# Editing a minibinder against ribosomal protein L30P

The binder covered a patch of ribosomal protein L30P (RP-L30, rpmD) from Nitrososphaerota made mostly of loops, with a little helix and strand. Arginines and lysines dotted this surface, alongside polar groups, prolines and phenylalanines.

Target sequence: MMSAFIVVNLRGTINQNSSVKTTLAHLHLESRFRATIIPDTPISKGMLQTVKNHVAWTNADSSIIESLITTRGEKSNSIKYDANLAKEDGYTNITDLAKALSEAKINLSSISNLKPSFRLSPPKGGFRKSTRRMYAQGGTLGYNPDLPKLISNMI

Starting binder, a helical protein of 91 residues: MERLKRLIKENKEEAKEVINQRLDKVWDKMEESGEYSKEMMLMLDLLDDIGDYLNGLEGAEETLEKMRRIVSMVDNEEAKEYLKAFEEAIQ

Here is the predicted structure of the unmutated complex.
């Protein structure tokens, strides 16, 4: 069974070389507090390693993906994503779309009515751990199994 | 704003750099102060709207409509300057 990553840019543009810049653009994560969903593949892991000092990521289950789409999903800046748009995209509802994304059955970029990234806000109460250090070093960056909790405070 | 207007018309990659640098400065100020004012959050949304346009994720008219709404909600001269520059750039 394939799985997906949820990825959040926590650092913005600071200290970007051209490789980081190009990779963030490809992921639609060019600005701070943007989030996306990508399949858990060797190619995706390669991209994440390139940008590891700017993003946090974890394996995403369908519940956090559903919450993200429900609260932050947009067709356009004036049109929120909803169940009717999910039906136009071939899914019974947002729950079913989120499940398909969590299993990497579809790429976020392939969903016609949904923007390929999500705008998040700063977490309520601020960050408890450094956004400049890796998770393994007591910060937030890189592979971060606590990311779903952080995201839930940013939606 | 004359430089940003020109860049939006003629060099969207450089325009994105200018917008993202400003976004980062607003975020850094919010992080340093610990203050998450509605005015600063709306300024971030306005800059992100321009960014979506520059990335081809949003059309010019939709972007303009959202920026005008934000400017109507906040008394902020910088936001008005960005709106004017965008309006003139997409003419």
């Amino acid at each position: 069974m394939m799985s997906a990553f949820i990825v959040v840019n926590l650092r913005g543009t600071i200290n970007q070389n051209s490789s980081v810049k190009t990779t963030l653009a490809h992921l639609h994560l060019e600005s701070r507090f943007r989030a996306t969903i990508i399949p858990d593949t060797p190619i995706s892991k390669g991209m994440l390693q390139t940008v590891k000092n700017h993003v946090a990521w974890t394996n995403a289950d369908s519940s956090i993906i559903e919450s993200l789409i429900t609260t932050r999903g947009e067709k356009s800046n004036s049109i929120k994503y909803d169940a009717n748009l999910a039906k136009e995209d071939g899914y019974t509802n947002i729950t079913d779309l989120a499940k398909a994304l969590s299993e990497a059955k579809i790429n976020l970029s392939s969903i016609s009515n949904l923007k390929p990234s999500f705008r998040l806000s700063p977490p309520k109460g601020g960050f408890r751990k450094s956004t400049r250090r890796m998770y393994a070093q007591g910060g937030t960056l890189g592979y971060n199994p606590d990311l779903p909790k952080l995201i839930s405070n940013m939606i | 704003m004359e430089r940003l207007k020109r860049l939006i018309k003629e060099n969207k990659e450089e325009a994105k750099e200018v917008i993202n640098q400003r976004l980062d400065k607003v975020w850094d100020k919010m992080e340093e102060s610990g203050e998450y004012s509605k005015e600063m959050m709306l300024m971030l949304d306005l800059l992100d709207d321009i960014g979506d346009y520059l990335n081809g994720l949003e059309g010019a008219e939709e972007t303009l409509e959202k920026m005008r709404r934000i400017v109507s909600m906040v008394d902020n001269e910088e936001a008005k300057e960005y709106l004017k520059a965008f309006e003139e750039a997409i003419q």

Every structure and binding outcome here was computed, and none was measured. Each round made an edit to the incumbent, the best design up to that point, and was judged against it.

## Round 1: E17R

With E17R, in the binder's helix 2, the design ranked far worse. Glu17 had formed a salt bridge with target Lys21. The variant gave no reliable pose, so its contacts were unknown, but arginine probably brought like charges together.

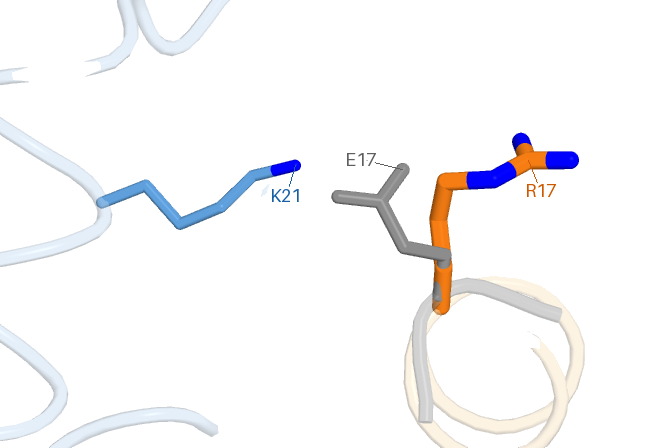
E17R near target Lys21, with the old side chain in gray, the new one in orange and target residues in blue. In every panel, a dashed line is a polar contact in that particular model; the discussion ignores those that don't recur across predictions.

## Round 2: N55S

N55S, in helix 3, raised predicted affinity and became part of the incumbent. Serine kept the hydrogen bond that Asn55 had made to target Glu30. Elsewhere, binder Asn20 and Lys66 lost some packing. The smaller side chain may have fitted more easily, but the contacts did not explain the gain.

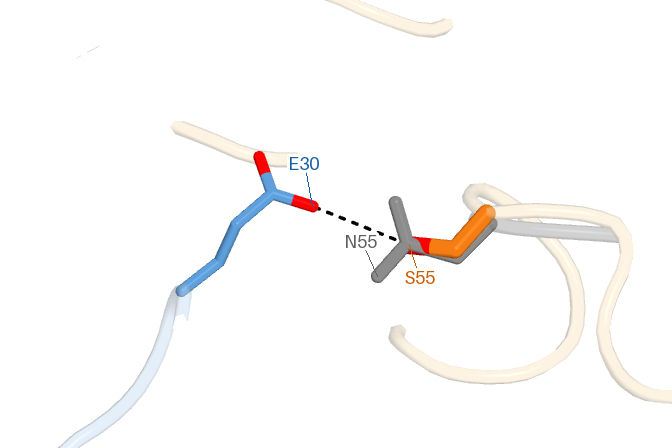
N55S beside target Glu30.

## Round 3: E58Q

Computed binding went down sharply with E58Q, in the loop after helix 3. Glu58 had rested against target Ser76 and Asn77, hydrogen-bonded to the Asn77 backbone and paired with Lys115. Glutamine made only a hydrogen bond to Lys115, and binder Asp52 lost its own salt bridge to that lysine. Since glutamine is similar in shape but neutral, the missing charge was the likely cause.

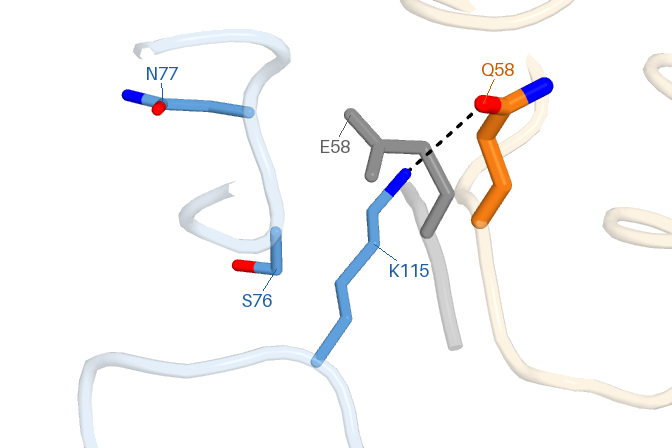
E58Q with target Ser76, Asn77 and Lys115.

## Round 4: D52H

The helix 3 edit D52H ranked far lower. Asp52 had formed salt bridges with target Arg34, Lys115 and Arg119, and a hydrogen bond with Asn77. The variant could not be placed with confidence. A bulkier, largely neutral histidine was presumably a poor partner for this cluster of positive charges.

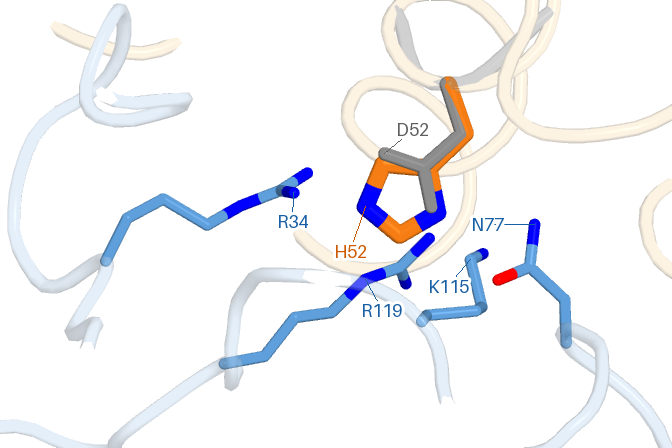
D52H laid onto the earlier design's pose, among target Arg34, Asn77, Lys115 and Arg119.

## Round 5: L57Q

Predicted affinity fell steeply with L57Q. Leu57, in the loop after helix 3, had lain against target Pro116. Gln57 gave that up and instead hydrogen-bonded to target Lys115 through its own backbone. The new bond apparently could not replace a nonpolar side chain against the proline ring.

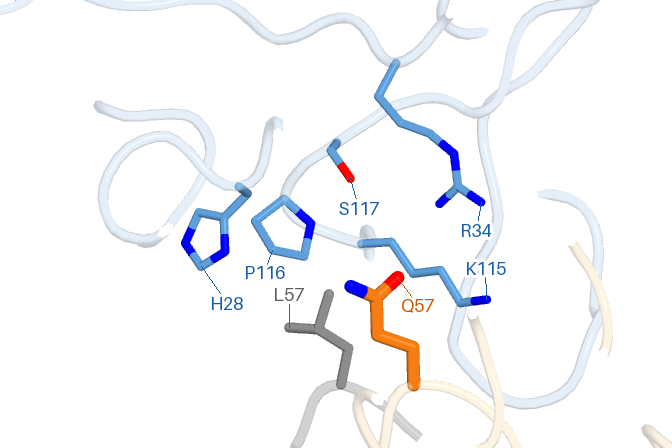
L57Q near target Lys115, Pro116 and Ser117.

## Round 6: E31L

The design carrying E31L, in helix 2, ranked higher and took over as the incumbent. Glu31 had only grazed target Arg32, whereas leucine nestled against target Phe33, Pro122 and Phe127. Binder Tyr36 gained a hydrogen bond to the backbone of target Pro123, though binder Asp24 lost its salt bridge to Arg32. Covering these nonpolar rings probably outweighed that loss.

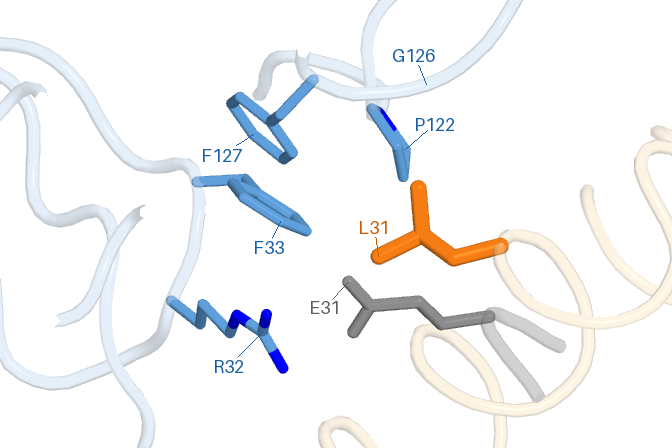
E31L with target Arg32, Phe33, Pro122 and Phe127.

## Round 7: L31Q

L31Q, at the same position, sent computed binding far down. Glutamine hydrogen-bonded to the backbone of target Phe127 but lost leucine's packing against the rings, and binder Tyr36 let go of target Pro122 and Pro123. As in round 5, a polar bond seemed a poor trade for hydrophobic contact.

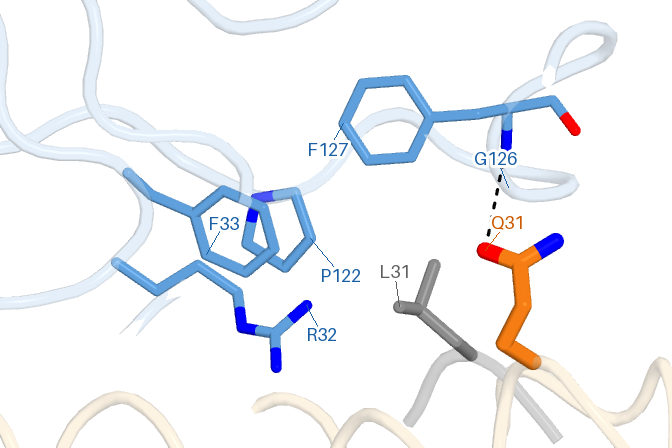
L31Q with target Phe33, Pro122 and Phe127.

## Round 8: D48M

Predicted affinity rose with D48M, in helix 3, and the edit was carried forward. Methionine gave up Asp48's salt bridge to target Arg34 but still lay against target Arg119 and bonded to it through the binder backbone. Elsewhere, binder Asp24 regained its bridge to Arg32, binder Met30 met Pro122, and binder Asp52 gained a hydrogen bond to Asn77. Methionine may have suited the nonpolar stem of Arg119, or the benefit may have come from these wider adjustments.

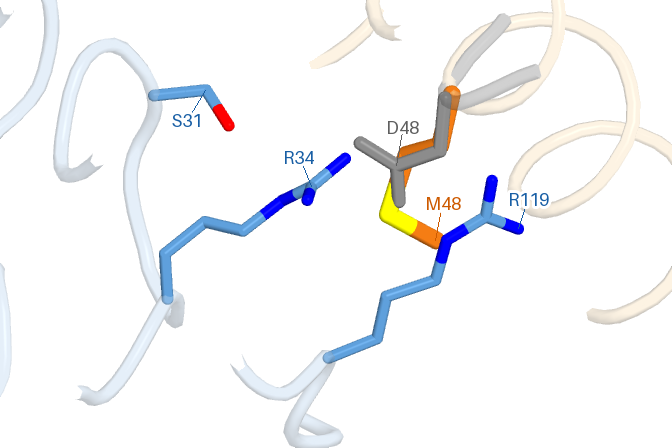
D48M near target Ser31, Arg34 and Arg119.

## Round 9: Q21S

Q21S, in helix 2, ranked about level with the incumbent, which stayed in place. Binder Gln21 had just brushed target Thr13, and serine made no lasting contact. There was apparently little to lose by shortening this side chain.

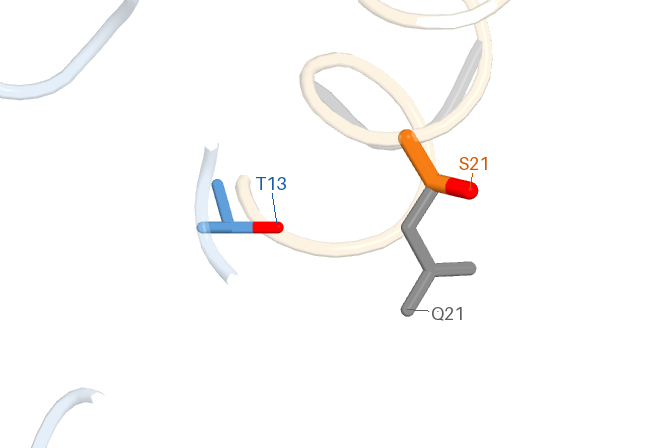
Q21S near target Thr13.

## Round 10: Q21F

Computed binding was also essentially unchanged by Q21F, and the edit was not kept. Phenylalanine lost the faint contact with target Thr13 and found no steady partner. Adding a hydrophobic group seemed to bring nothing where it had no surface to cover.

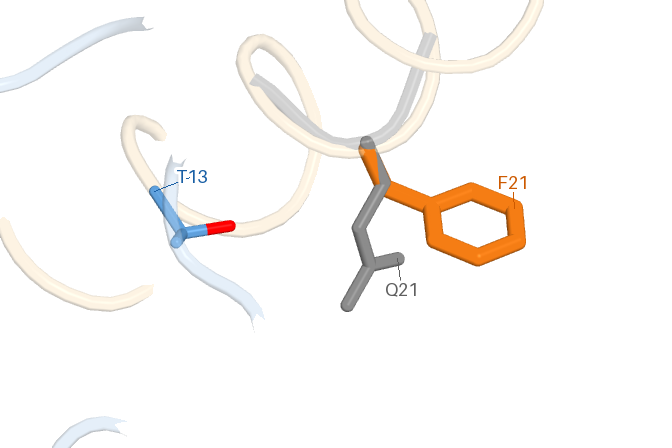
Q21F near target Thr13.

## Round 11: E58H

E58H ranked much worse. Histidine leaned on target Lys115 and hydrogen-bonded to it, but lacked glutamate's salt bridge and its contacts with Ser76 and Asn77. Binder Asp49 and Asp52 also lost their hydrogen bonds to Asn77. As with glutamine, a neutral hydrogen bond did not appear to stand in for the negative charge.

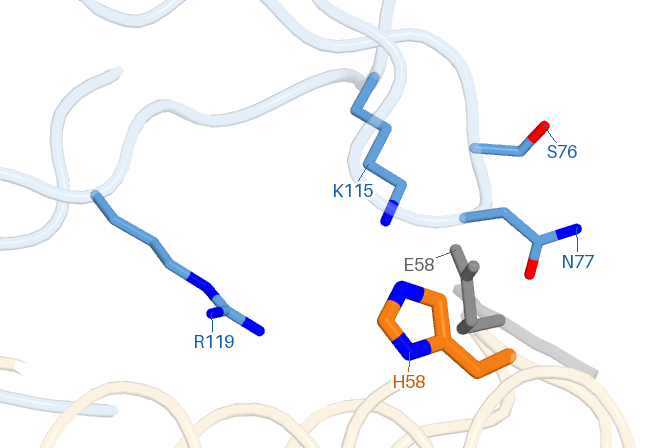
E58H with target Ser76, Asn77, Lys115 and Arg119.

## Round 12: N20D

A large fall in predicted affinity followed N20D, in helix 2. Asn20 had sat against target Thr13 and Ser31 and hydrogen-bonded to the Glu30 backbone. Aspartate instead engaged target Gly12, Thr13 and Arg32 in a shifted pose, and binder Lys16 lost its salt bridge to Glu30. Asparagine's amide can donate a hydrogen bond where aspartate's carboxylate cannot, which may explain the shift.

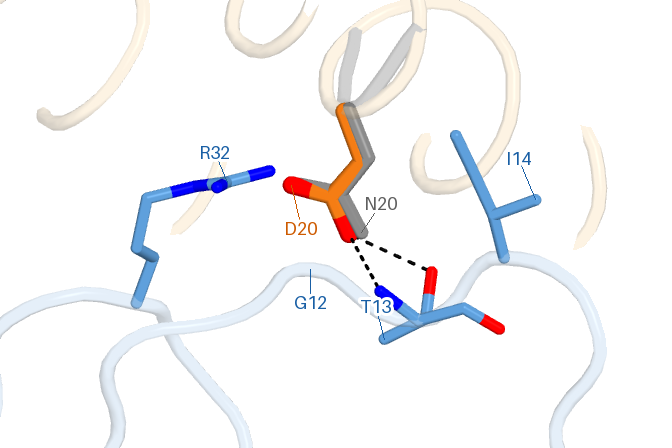
N20D with the old binder laid onto the new pose, near target Gly12, Thr13, Ile14 and Arg32.

## Round 13: K66L

After K66L, in helix 4, the design ranked far lower. Lys66 had hydrogen-bonded to the backbone of target Asn77, despite lying near the like charge of Arg119. Leucine removed that repulsion and touched Asn77 and Ser78, but could not make the bond, and binder Asp49 stopped packing against Asn77. This polar loop seemed better served by a hydrogen-bond donor.

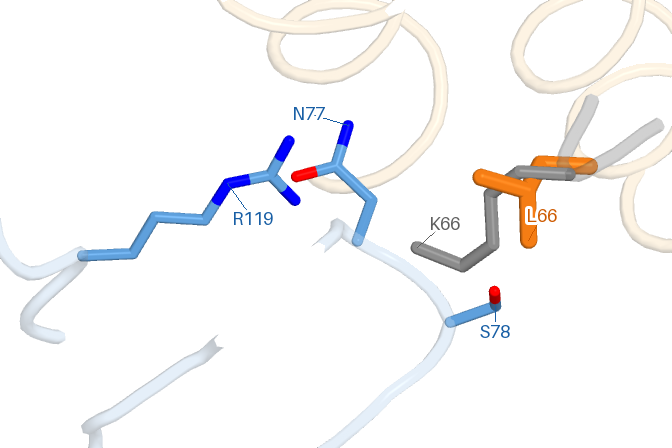
K66L with target Asn77, Ser78 and Arg119.

## Round 14: E17K

Computed binding went down heavily with E17K. Where Glu17 had paired with target Lys21, the new lysine put a positive charge next to it. This supported repulsion as the explanation for arginine in round 1.

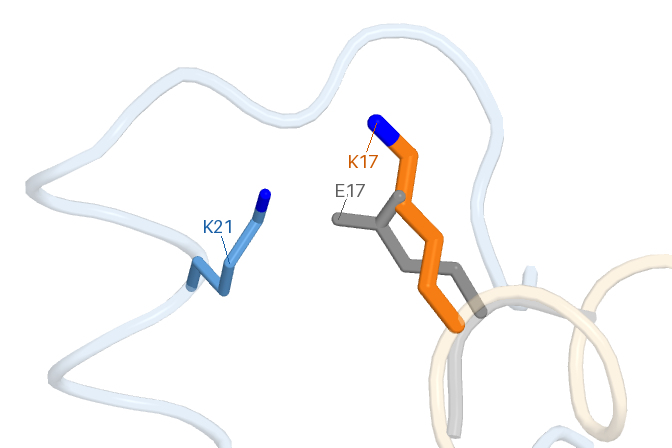
E17K beside target Lys21.

## Round 15: D24R

D24R, in helix 2, ranked far worse than the incumbent. Asp24 had hydrogen-bonded to the backbone of target Thr13 and formed a salt bridge with Arg32. No trustworthy pose emerged for the variant. A long, positive side chain facing Arg32 probably caused repulsion, crowding or both.

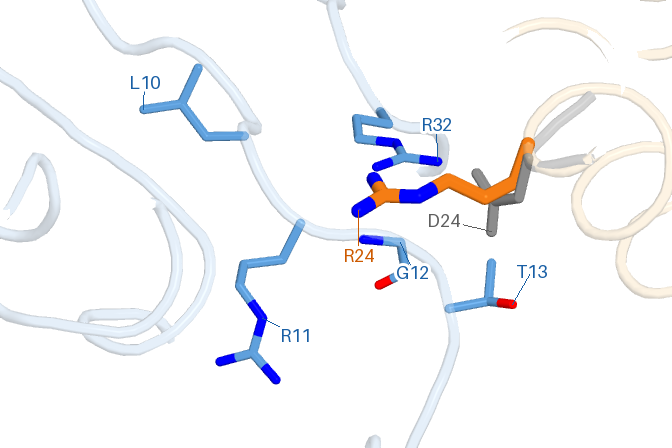
D24R laid onto the earlier design's pose, near target Arg11, Gly12, Thr13 and Arg32.

## Round 16: E17Y

Predicted affinity held roughly steady with E17Y, so the incumbent kept Glu17. Tyrosine lost the salt bridge to target Lys21 and settled against target Thr13. The bridge was thus replaceable, suggesting that arginine and lysine had suffered mainly from their positive charge.

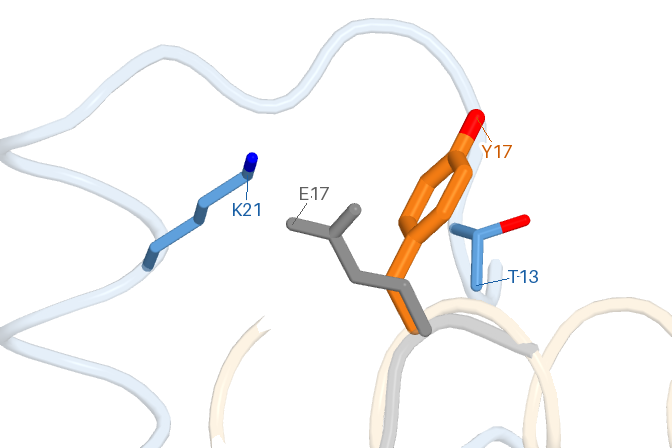
E17Y with target Thr13 and Lys21.

## Round 17: E58D

E58D ranked about the same and was not adopted. Aspartate preserved glutamate's salt bridge to target Lys115, its packing against Ser76 and Asn77, and its bond to the Asn77 backbone. It added contacts with Asn77 and Lys115, while binder Asp49 and Asp52 lost their hydrogen bonds to Asn77. Set beside glutamine and histidine, this suggested that charge mattered more here than length.

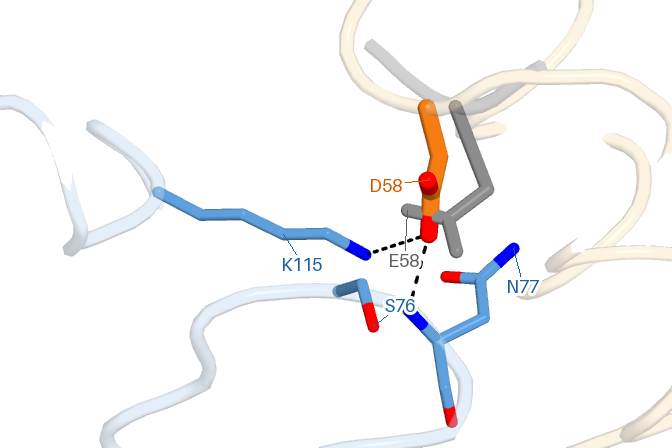
E58D with target Ser76, Asn77 and Lys115.

## The resulting design

The best design carried N55S, E31L and D48M. It ranked far better than the start, and its interface was predicted with confidence.

Final sequence: MERLKRLIKENKEEAKEVINQRLDKVWDKMLESGEYSKEMMLMLDLLMDIGDYLSGLEGAEETLEKMRRIVSMVDNEEAKEYLKAFEEAIQ

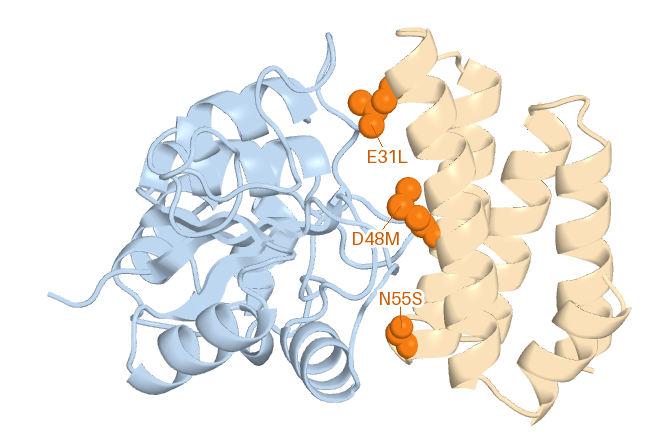
The whole final complex, with the target in pale blue, the binder in pale orange and the side chains that differ from the start as orange spheres.

## What this target wants from a binder

The predictions favored acidic side chains at binder positions 24, 52 and 58: Asp24 facing target Arg32, Asp52 amid target Arg34, Lys115 and Arg119, and either glutamate or aspartate at 58 beside target Lys115. Not every salt bridge was needed, however, since methionine at 48, lying along target Arg119, outranked aspartate.

They also favored nonpolar side chains against the target's rings, with Leu31 on Pro122 and Phe127, and Leu57 on Pro116. Binder Trp27 and Tyr36 also lay against Pro122, but were never edited. Polar sites were best served by hydrogen-bond donors: binder Asn20 and Ser55 at target Glu30, and binder Lys66 at the backbone of target Asn77.

The changes to avoid, by these predictions, were positive charge at binder positions 17 and 24, loss of the acid at 52 or 58, glutamine at 31 or 57, aspartate at 20 and leucine at 66. Binder position 21, at the fringe of the interface, tolerated both a small and a large side chain without gaining from either.